User: The target is Hcp, the type VI secretion system tube protein, from Myxococcota: MQNIFWEIDGIKGESTSAQGKDMIELLSFSHGVAMPLTAGPSNTSRASGRCVHNDFTITKYLDIASPTLNLKCCGGEDIKSMKVHIWKADVAGAPHKYMTYTFDSCIITSVSVTGGGDQPIETITFGYKKVTWDYAQQKQEAPGGAKGKSSASFSVEENKGK

The starting binder is this nanobody: QVQLQESGGGLVQAGGSLRLSCAASGSIVTFELMGWYRQAPGKQRELVAHSYLKVEPYYADSVKGRFTISRDNAKNTVYLQMNSLKPEDTAVYYCNADTDDYTAPESDYWGQGTQVTVSS

In silico complex, binder last:
Amino acid sequence: MQNIFWEIDGIKGESTSAQGKDMIELLSFSHGVAMPLTAGPSNTSRASGRCVHNDFTITKYLDIASPTLNLKCCGGEDIKSMKVHIWKADVAGAPHKYMTYTFDSCIITSVSVTGGGDQPIETITFGYKKVTWDYAQQKQEAPGGAKGKSSASFSVEENKGK
Amino acid sequence: QVQLQESGGGLVQAGGSLRLSCAASGSIVTFELMGWYRQAPGKQRELVAHSYLKVEPYYADSVKGRFTISRDNAKNTVYLQMNSLKPEDTAVYYCNADTDDYTAPESDYWGQGTQVTVSS
């Protein structure tokens, strides 16, 4: 079951899945944020005050979006919005979108492709000015029961979150 | 603040049809997910159908082919067209909606329910 979809403003993929029609199907993703610590005898100034945001990394098969993604990378073009939607089936088998990343003001920072035996696989990274994490919990065994939700966002440009 | 109001329930003979409506009122919100649940006496509430925005609807196996969910996003309204009704469909039907604003203190809303009774 395909469960990770990349939605890019102005760029169509090949997905025919109900959850991500015309989006880009992803094989994997990786992302991290880190707060470097300032070394000191008293530990009174431990946080450096500036979080490091790694580029978001994805892998996908070569598809109809690949030429455009390469061109965007070559030109360093700003892309207004991207989303990564992550789905699973709940206990009754109904689709549940449990995580959405939203990225604003994105630039494709690298595209690399590996071929040679199977379908070519692309590894693509992008940076952003703002990220939003939206998480939706599935409650126990009752499908569609009350859900806990959690959200946060951080503007890298403003060094400010909420 | 946001309130969901169901309508369209009632008594119908087996083989008949009903159309349930659920309208949202209150603050301007976008609903990412709207759906219908039902609860028969002595049973747990079960999902009947739901619709994520821009996603094909999901239906429980017991209603596939007979029920159709649809949305009017401009009116924040969801519908359930129930055809070929059976006595087993007798239940209180509840509307449910989730907003796409995860920062709101409440994002999961339920209606009070409407009774559907299918006589043989």

Where do they meet?

Model: On target strands bearing Trp87, Pro95, Lys97, Asp134 to Ala136 and Lys149, and on loops around Ala18 and from Lys139 to Ala146. All structures and outcomes here are computed, not measured. Numbering is sequential along each chain and follows no antibody scheme. Each design is made from, and compared with, the best so far, called the template.

User: Predict the outcome of p.Glu32Arg on complex formation.

Model: Complex formation is predicted to be strongly disfavoured. Glu32, in CDR1, forms a salt bridge with target Lys97; with arginine, the binder cannot be placed reliably. Repulsion between positive charges is a likely cause.

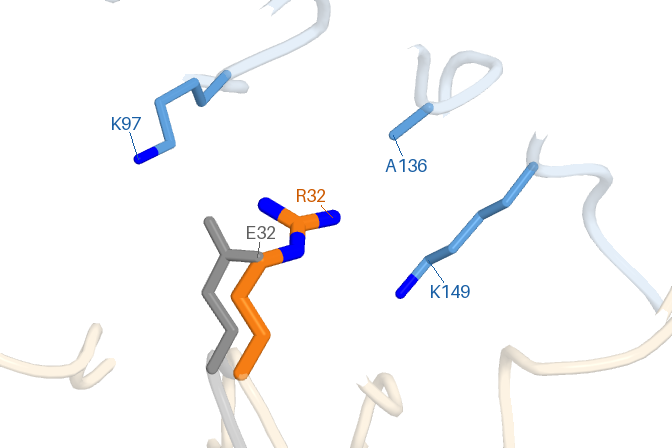
The p.Glu32Arg edit, with the old side chain gray, the new one orange, and target Lys97, Ala136 and Lys149 blue. Only one of the repeated predictions is pictured each time, with dashes for its possible hydrogen bonds; the text counts only contacts that most of the models share.

User: Does p.Glu56Leu weaken or strengthen the association?

Model: It is predicted to do neither, so the template stays. Either side chain at this CDR2 position rests against target Ala18, suggesting that the charge is dispensable.

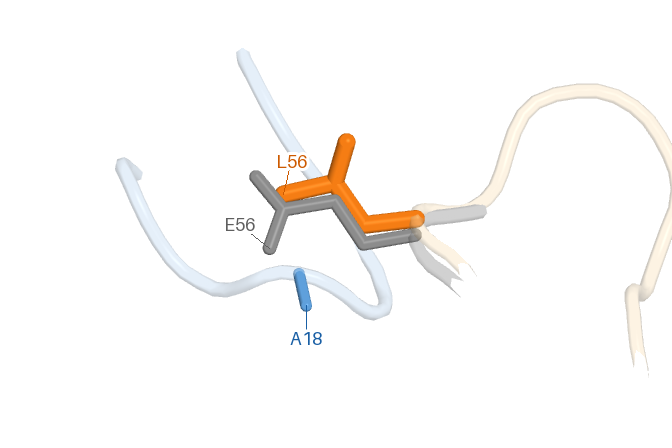
The p.Glu56Leu edit beside target Ala18.

User: Were the binder to carry p.Val55Asn and p.Asp98Tyr, how would it fare?

Model: Likely far worse than the template, with no dependable bound structure. Val55, in CDR2, lies against target Gln19 and Trp87, while Asp98, in CDR3, pairs with target Lys149. The design makes a nonpolar contact polar and removes a salt bridge; either could be responsible.

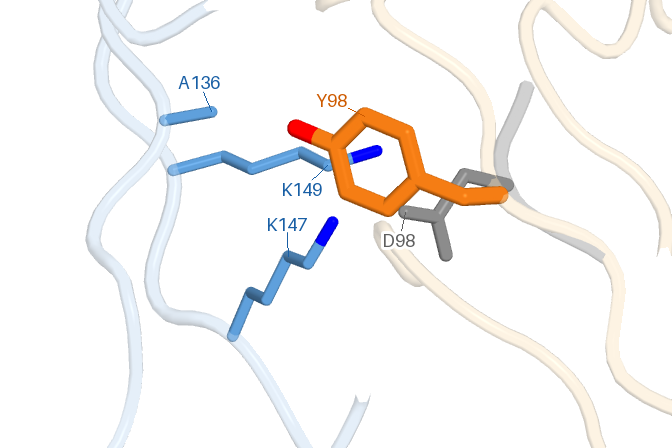
The p.Asp98Tyr edit laid onto the earlier pose, near target Ala136, Lys147 and Lys149.

User: Would you expect p.His50Ile with p.Asp98Gln to loosen the binder's hold?

Model: Yes, the predicted hold loosens greatly, and the binder's placement becomes uncertain. In the template, His50 of CDR2 sits against target Pro95. Glutamine at 98 can hydrogen-bond but offers target Lys149 no opposite charge, although the two edits' effects cannot be separated.

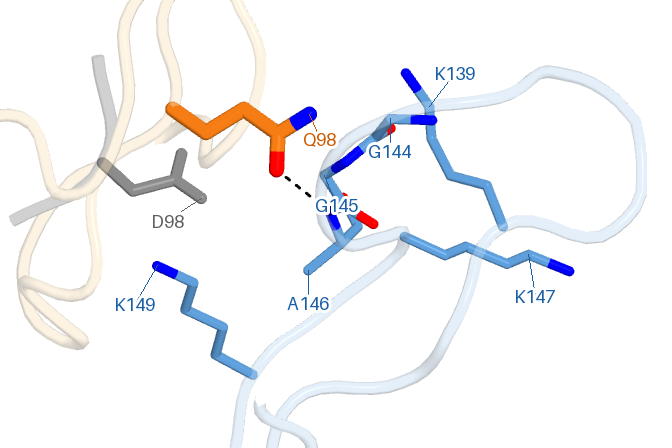
The p.Asp98Gln edit near target Lys139, Ala146 and Lys149.

User: Evaluate the effect of p.Tyr58Phe with p.Tyr102Phe on affinity.

Model: No discernible effect is predicted, and neither edit is kept. Phe58, in CDR2, still covers target Ala94 and Pro95 and adds Gly93. Phe102, in CDR3, retains target Asp134, Tyr135, Ala136 and Lys149 and adds Ser151. Both hydroxyls appear expendable when the rings remain.

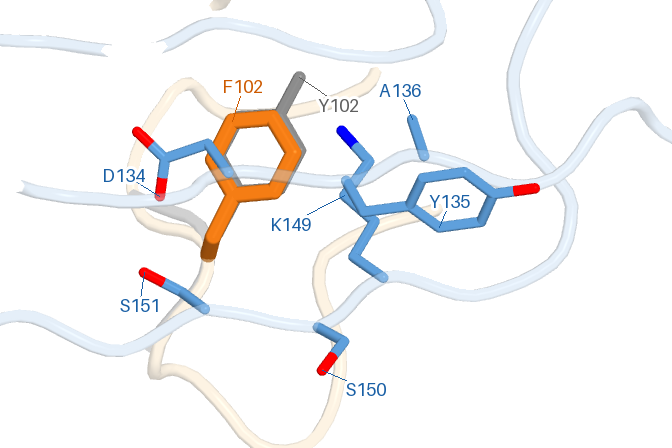
The p.Tyr102Phe edit against target Asp134 to Ala136 and Lys149 to Ser151.

User: In which direction does p.Val55Leu push binding?

Model: Sharply downward, in the prediction. Valine fits against target Gln19 and Trp87, whereas leucine yields no convincing complex. Both are hydrophobic, so this spot probably needs valine's smaller size or its branching near the backbone.

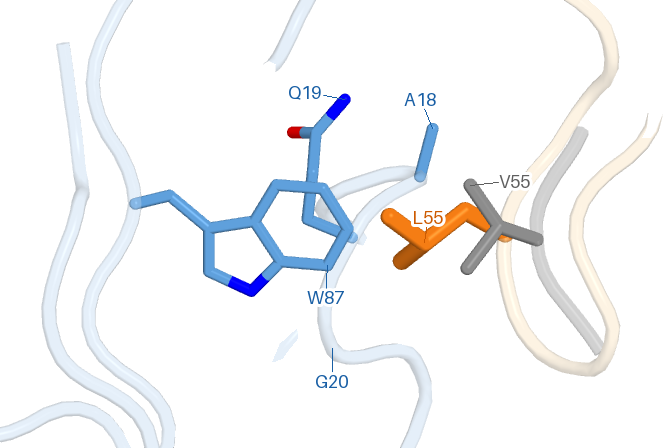
The p.Val55Leu edit laid onto the earlier pose, near target Ala18, Gln19 and Trp87.

User: What do p.Lys54Gly and p.Ser107Thr together do to complex formation?

Model: It is predicted to be favoured, and this design becomes the template. Position 54, in CDR2, has no lasting target contact before or after; position 107, in CDR3, meets target Lys149 either way. Elsewhere, target Lys139 gains a hydrogen bond from binder Asn96 and a salt bridge from Asp98, while framework Tyr37 loses target Gly144. Removing a positive charge may suit this lysine-rich site, or glycine may ease a turn, but neither edit is isolated.

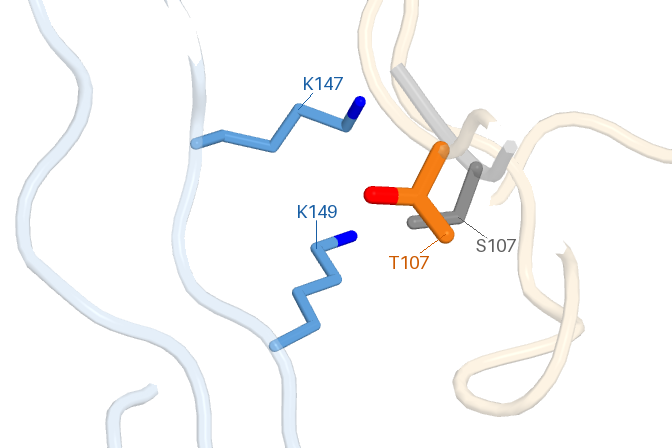
The p.Ser107Thr edit beside target Lys147 and Lys149.

User: Do p.Ala104Ile and p.Glu106Asp weaken or strengthen the association?

Model: Neither, by prediction, so the template stands. In CDR3, Ile104 grazes target Lys149 where alanine has no regular partner, and the shorter Asp106 loses glutamate's salt bridge to target Lys147. Binder Tyr37 gains target Pro143 and Gly144 as Asn96 and Asp98 release target Lys139. Gains and losses may cancel.

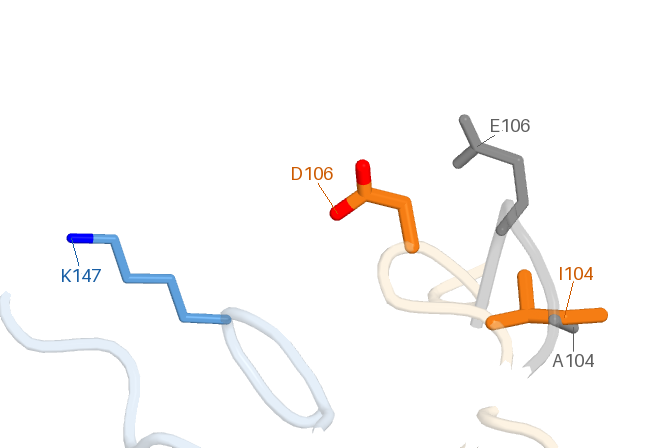
The p.Glu106Asp and p.Ala104Ile edits with target Lys147.

User: How would a design carrying p.Tyr52Arg and p.Tyr102Glu fare?

Model: Likely far worse than the template, with no trustworthy placement. Tyr52, in CDR2, lies on target Trp87 and Lys97 and hydrogen-bonds to the latter's backbone. Tyr102 spans target Asp134 to Ala136 and Lys149. Flexible, charged side chains probably replace these broad rings poorly, though either edit could dominate.

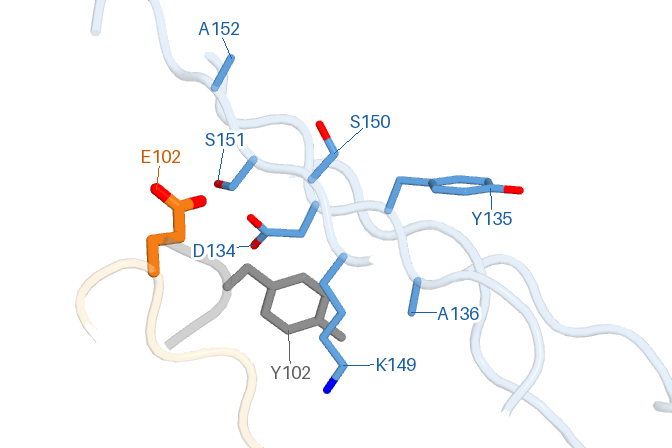
The p.Tyr102Glu edit laid onto the earlier pose, near target Asp134 to Ala136 and Lys149.

User: Would you expect p.Tyr58Val to loosen the hold?

Model: Yes, it is expected to loosen greatly. Valine still touches target Ala94 and Pro95, so the contact partners alone do not explain this. Since phenylalanine is tolerated, a flat ring probably covers the proline in a way valine cannot.

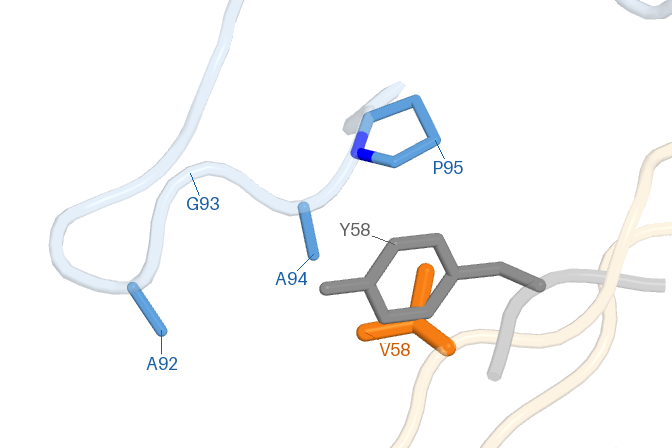
The p.Tyr58Val edit beside target Ala92 to Pro95.

User: Evaluate the effect of p.Glu32Asp with p.Asp98Asn on affinity.

Model: Predicted affinity decreases. In this template, Glu32 bridges to target Lys97 and Lys149, but the shorter aspartate reaches only Lys97. Asp98 pairs with target Lys139 and Lys149, whereas neutral asparagine merely brushes Ala146 and Lys149. Both edits cost salt bridges, so both may contribute.

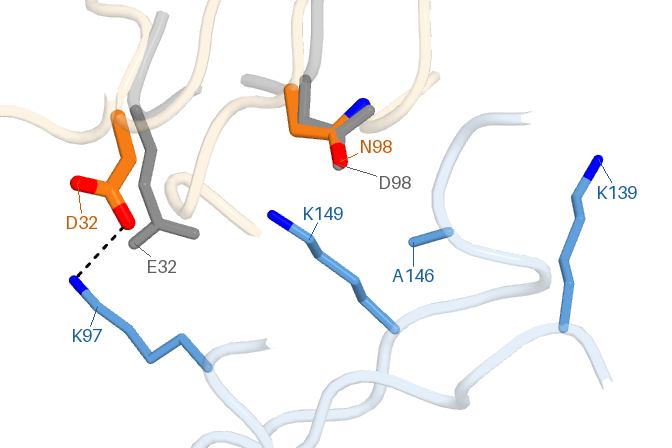
The p.Asp98Asn and p.Glu32Asp edits among target Lys97, Lys139, Ala146 and Lys149.

User: In which direction do p.Glu32Tyr and p.Thr103His push binding?

Model: Steeply downward, as computed. Tyr32 trades both salt bridges for glancing contact with target Ala136 and Lys149. In CDR3, Thr103 only skims target Ser151, as does histidine, which also brushes Lys162. The lost acid is the likelier cause, given the other edits at 32, but it is not isolated.

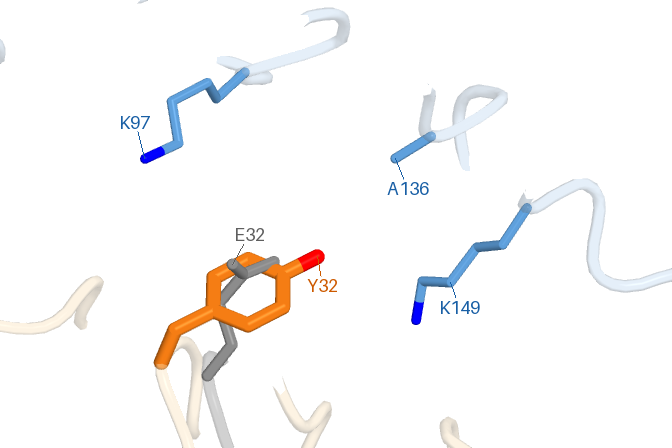
The p.Glu32Tyr edit near target Lys97, Ala136 and Lys149.

User: Predict the outcome of p.Leu33Asp on complex formation.

Model: It is predicted to be strongly disfavoured, leaving no well-defined complex. Leu33, in CDR1, has only faint contact with target Lys139, which hardly explains the loss. Leucine may support the binder's own loops, where burying a charge would be costly despite the nearby lysine.

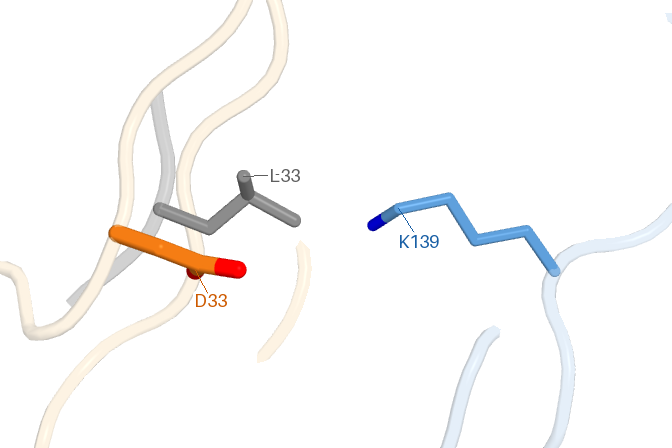
The p.Leu33Asp edit near target Lys139.

User: Do p.Ala104Ile and p.Asp108Asn weaken or strengthen the association?

Model: They strengthen the modelled association, and both enter the template. Ile104 again adds a light touch on target Lys149. At CDR3 position 108, a salt bridge to target Lys139 becomes a hydrogen bond, with added contact to Gly145. Binder Tyr37 gains target Pro143 and Gly144, and Val55 gains target Trp87, while Asn96 and Asp98 let go of target Lys139. A neutral amide may fit this glycine-rich loop better, though Ile104 could share the credit.

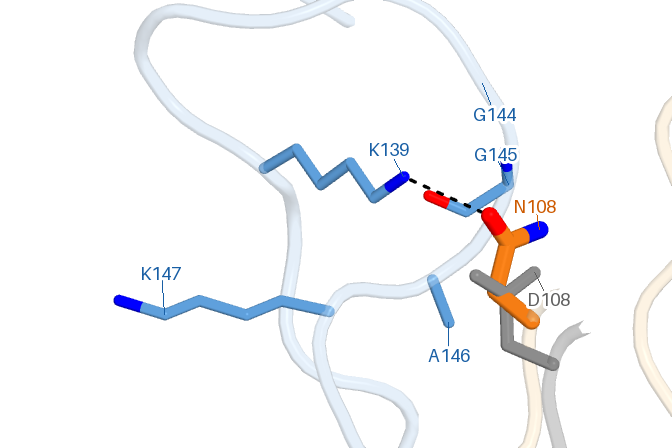
The p.Asp108Asn edit beside target Lys139 and Gly144 to Lys147.

User: Were the binder to carry p.Asp98Arg, how would it fare?

Model: Likely far worse than the template, with no credible bound arrangement. Asp98 nestles against target Gly145, hydrogen-bonds to the Ala146 backbone and forms a salt bridge with Lys149. Arginine probably both crowds this space and repels the lysine.

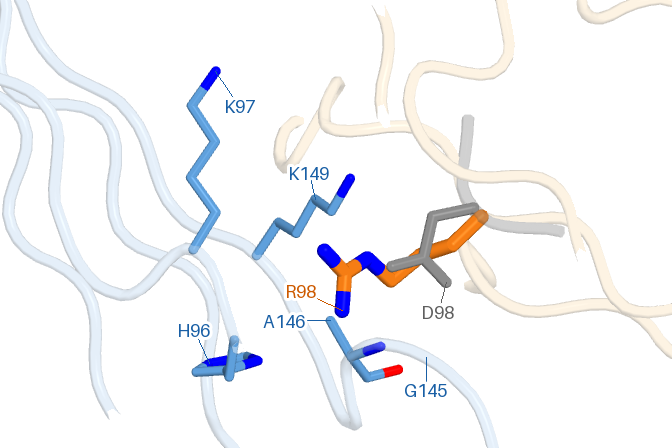
The p.Asp98Arg edit laid onto the earlier pose, near target Lys97, Gly145, Ala146 and Lys149.

User: Would you expect p.Thr107Asp to loosen the hold?

Model: No, the predicted hold is about the same, and the template stays. Aspartate keeps threonine's contact with target Lys149 and adds a salt bridge. However, binder Asn96, Asp98 and Asn108 lose contacts with target Gly144, Gly145 and Lys139 respectively, which may offset it.

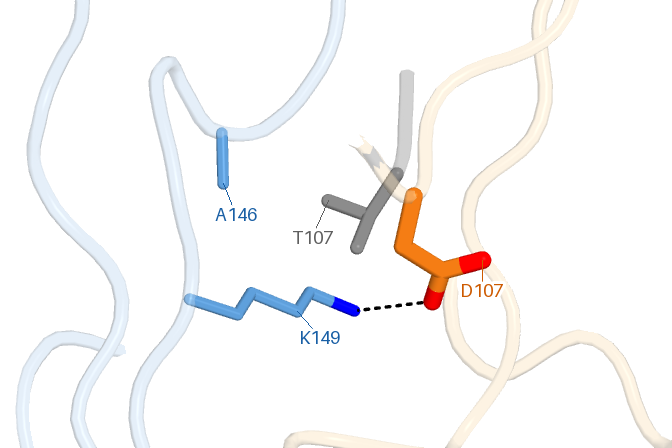
The p.Thr107Asp edit beside target Ala146 and Lys149.

User: Evaluate the effect of p.Thr107Ser on affinity.

Model: Predicted affinity increases, and this design becomes the template. Both residues lean on target Lys149, so the contacts do not explain the gain. Because this restores the starting serine, the earlier paired improvement may have come from p.Lys54Gly, although the surrounding sequence now differs.

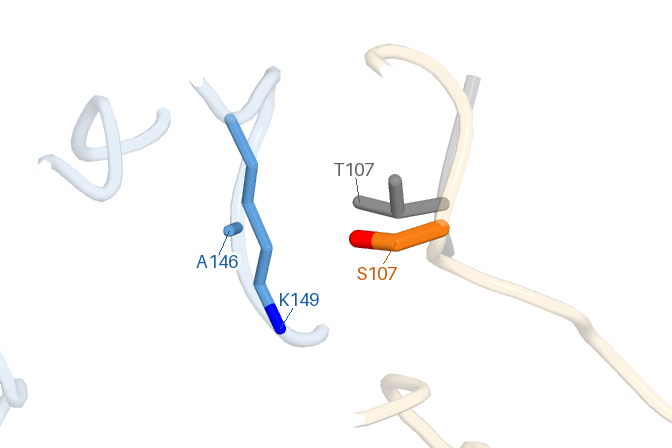
The p.Thr107Ser edit beside target Ala146 and Lys149.

User: Which design is best overall?

Model: The one carrying p.Lys54Gly, p.Ala104Ile and p.Asp108Asn. Its interface is confidently modelled, and it is predicted to bind far better than the start. Its sequence is: QVQLQESGGGLVQAGGSLRLSCAASGSIVTFELMGWYRQAPGKQRELVAHSYLGVEPYYADSVKGRFTISRDNAKNTVYLQMNSLKPEDTAVYYCNADTDDYTIPESNYWGQGTQVTVSS

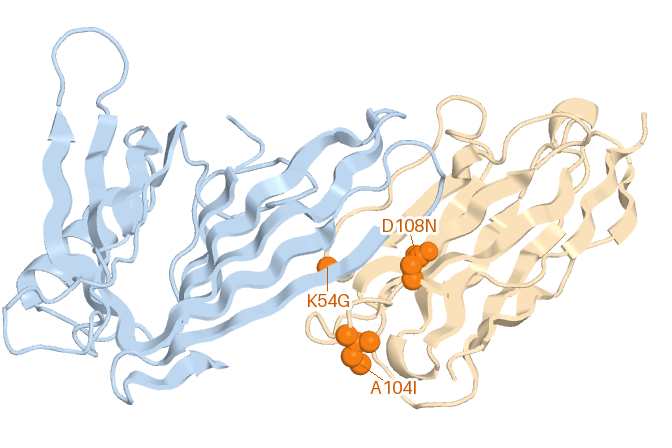
The final complex, with the target pale blue, the binder pale orange and side chains that differ from the start as orange spheres.

User: What does this target want from a binder?

Model: The predictions favour well-placed acids: Glu32 reaching target Lys97 and Lys149, and Asp98 pairing with Lys149. They also favour aromatic rings, most clearly at 58 over target Pro95, and probably at 52 against target Trp87 and Lys97 and at 102 across target Asp134 to Ala136. Compact Val55 suits target Trp87, and serine is preferred to threonine at 107. Gly54, Ile104 and Asn108 belong to the favoured combination, though none is tested alone.

They argue against positive charge at 32 or 98, leucine at 55, a small side chain at 58 and an acid replacing Leu33. Acids do not help everywhere near the target's lysines: an added salt bridge at 107 brings no predicted gain, and the best design does without the one at 108.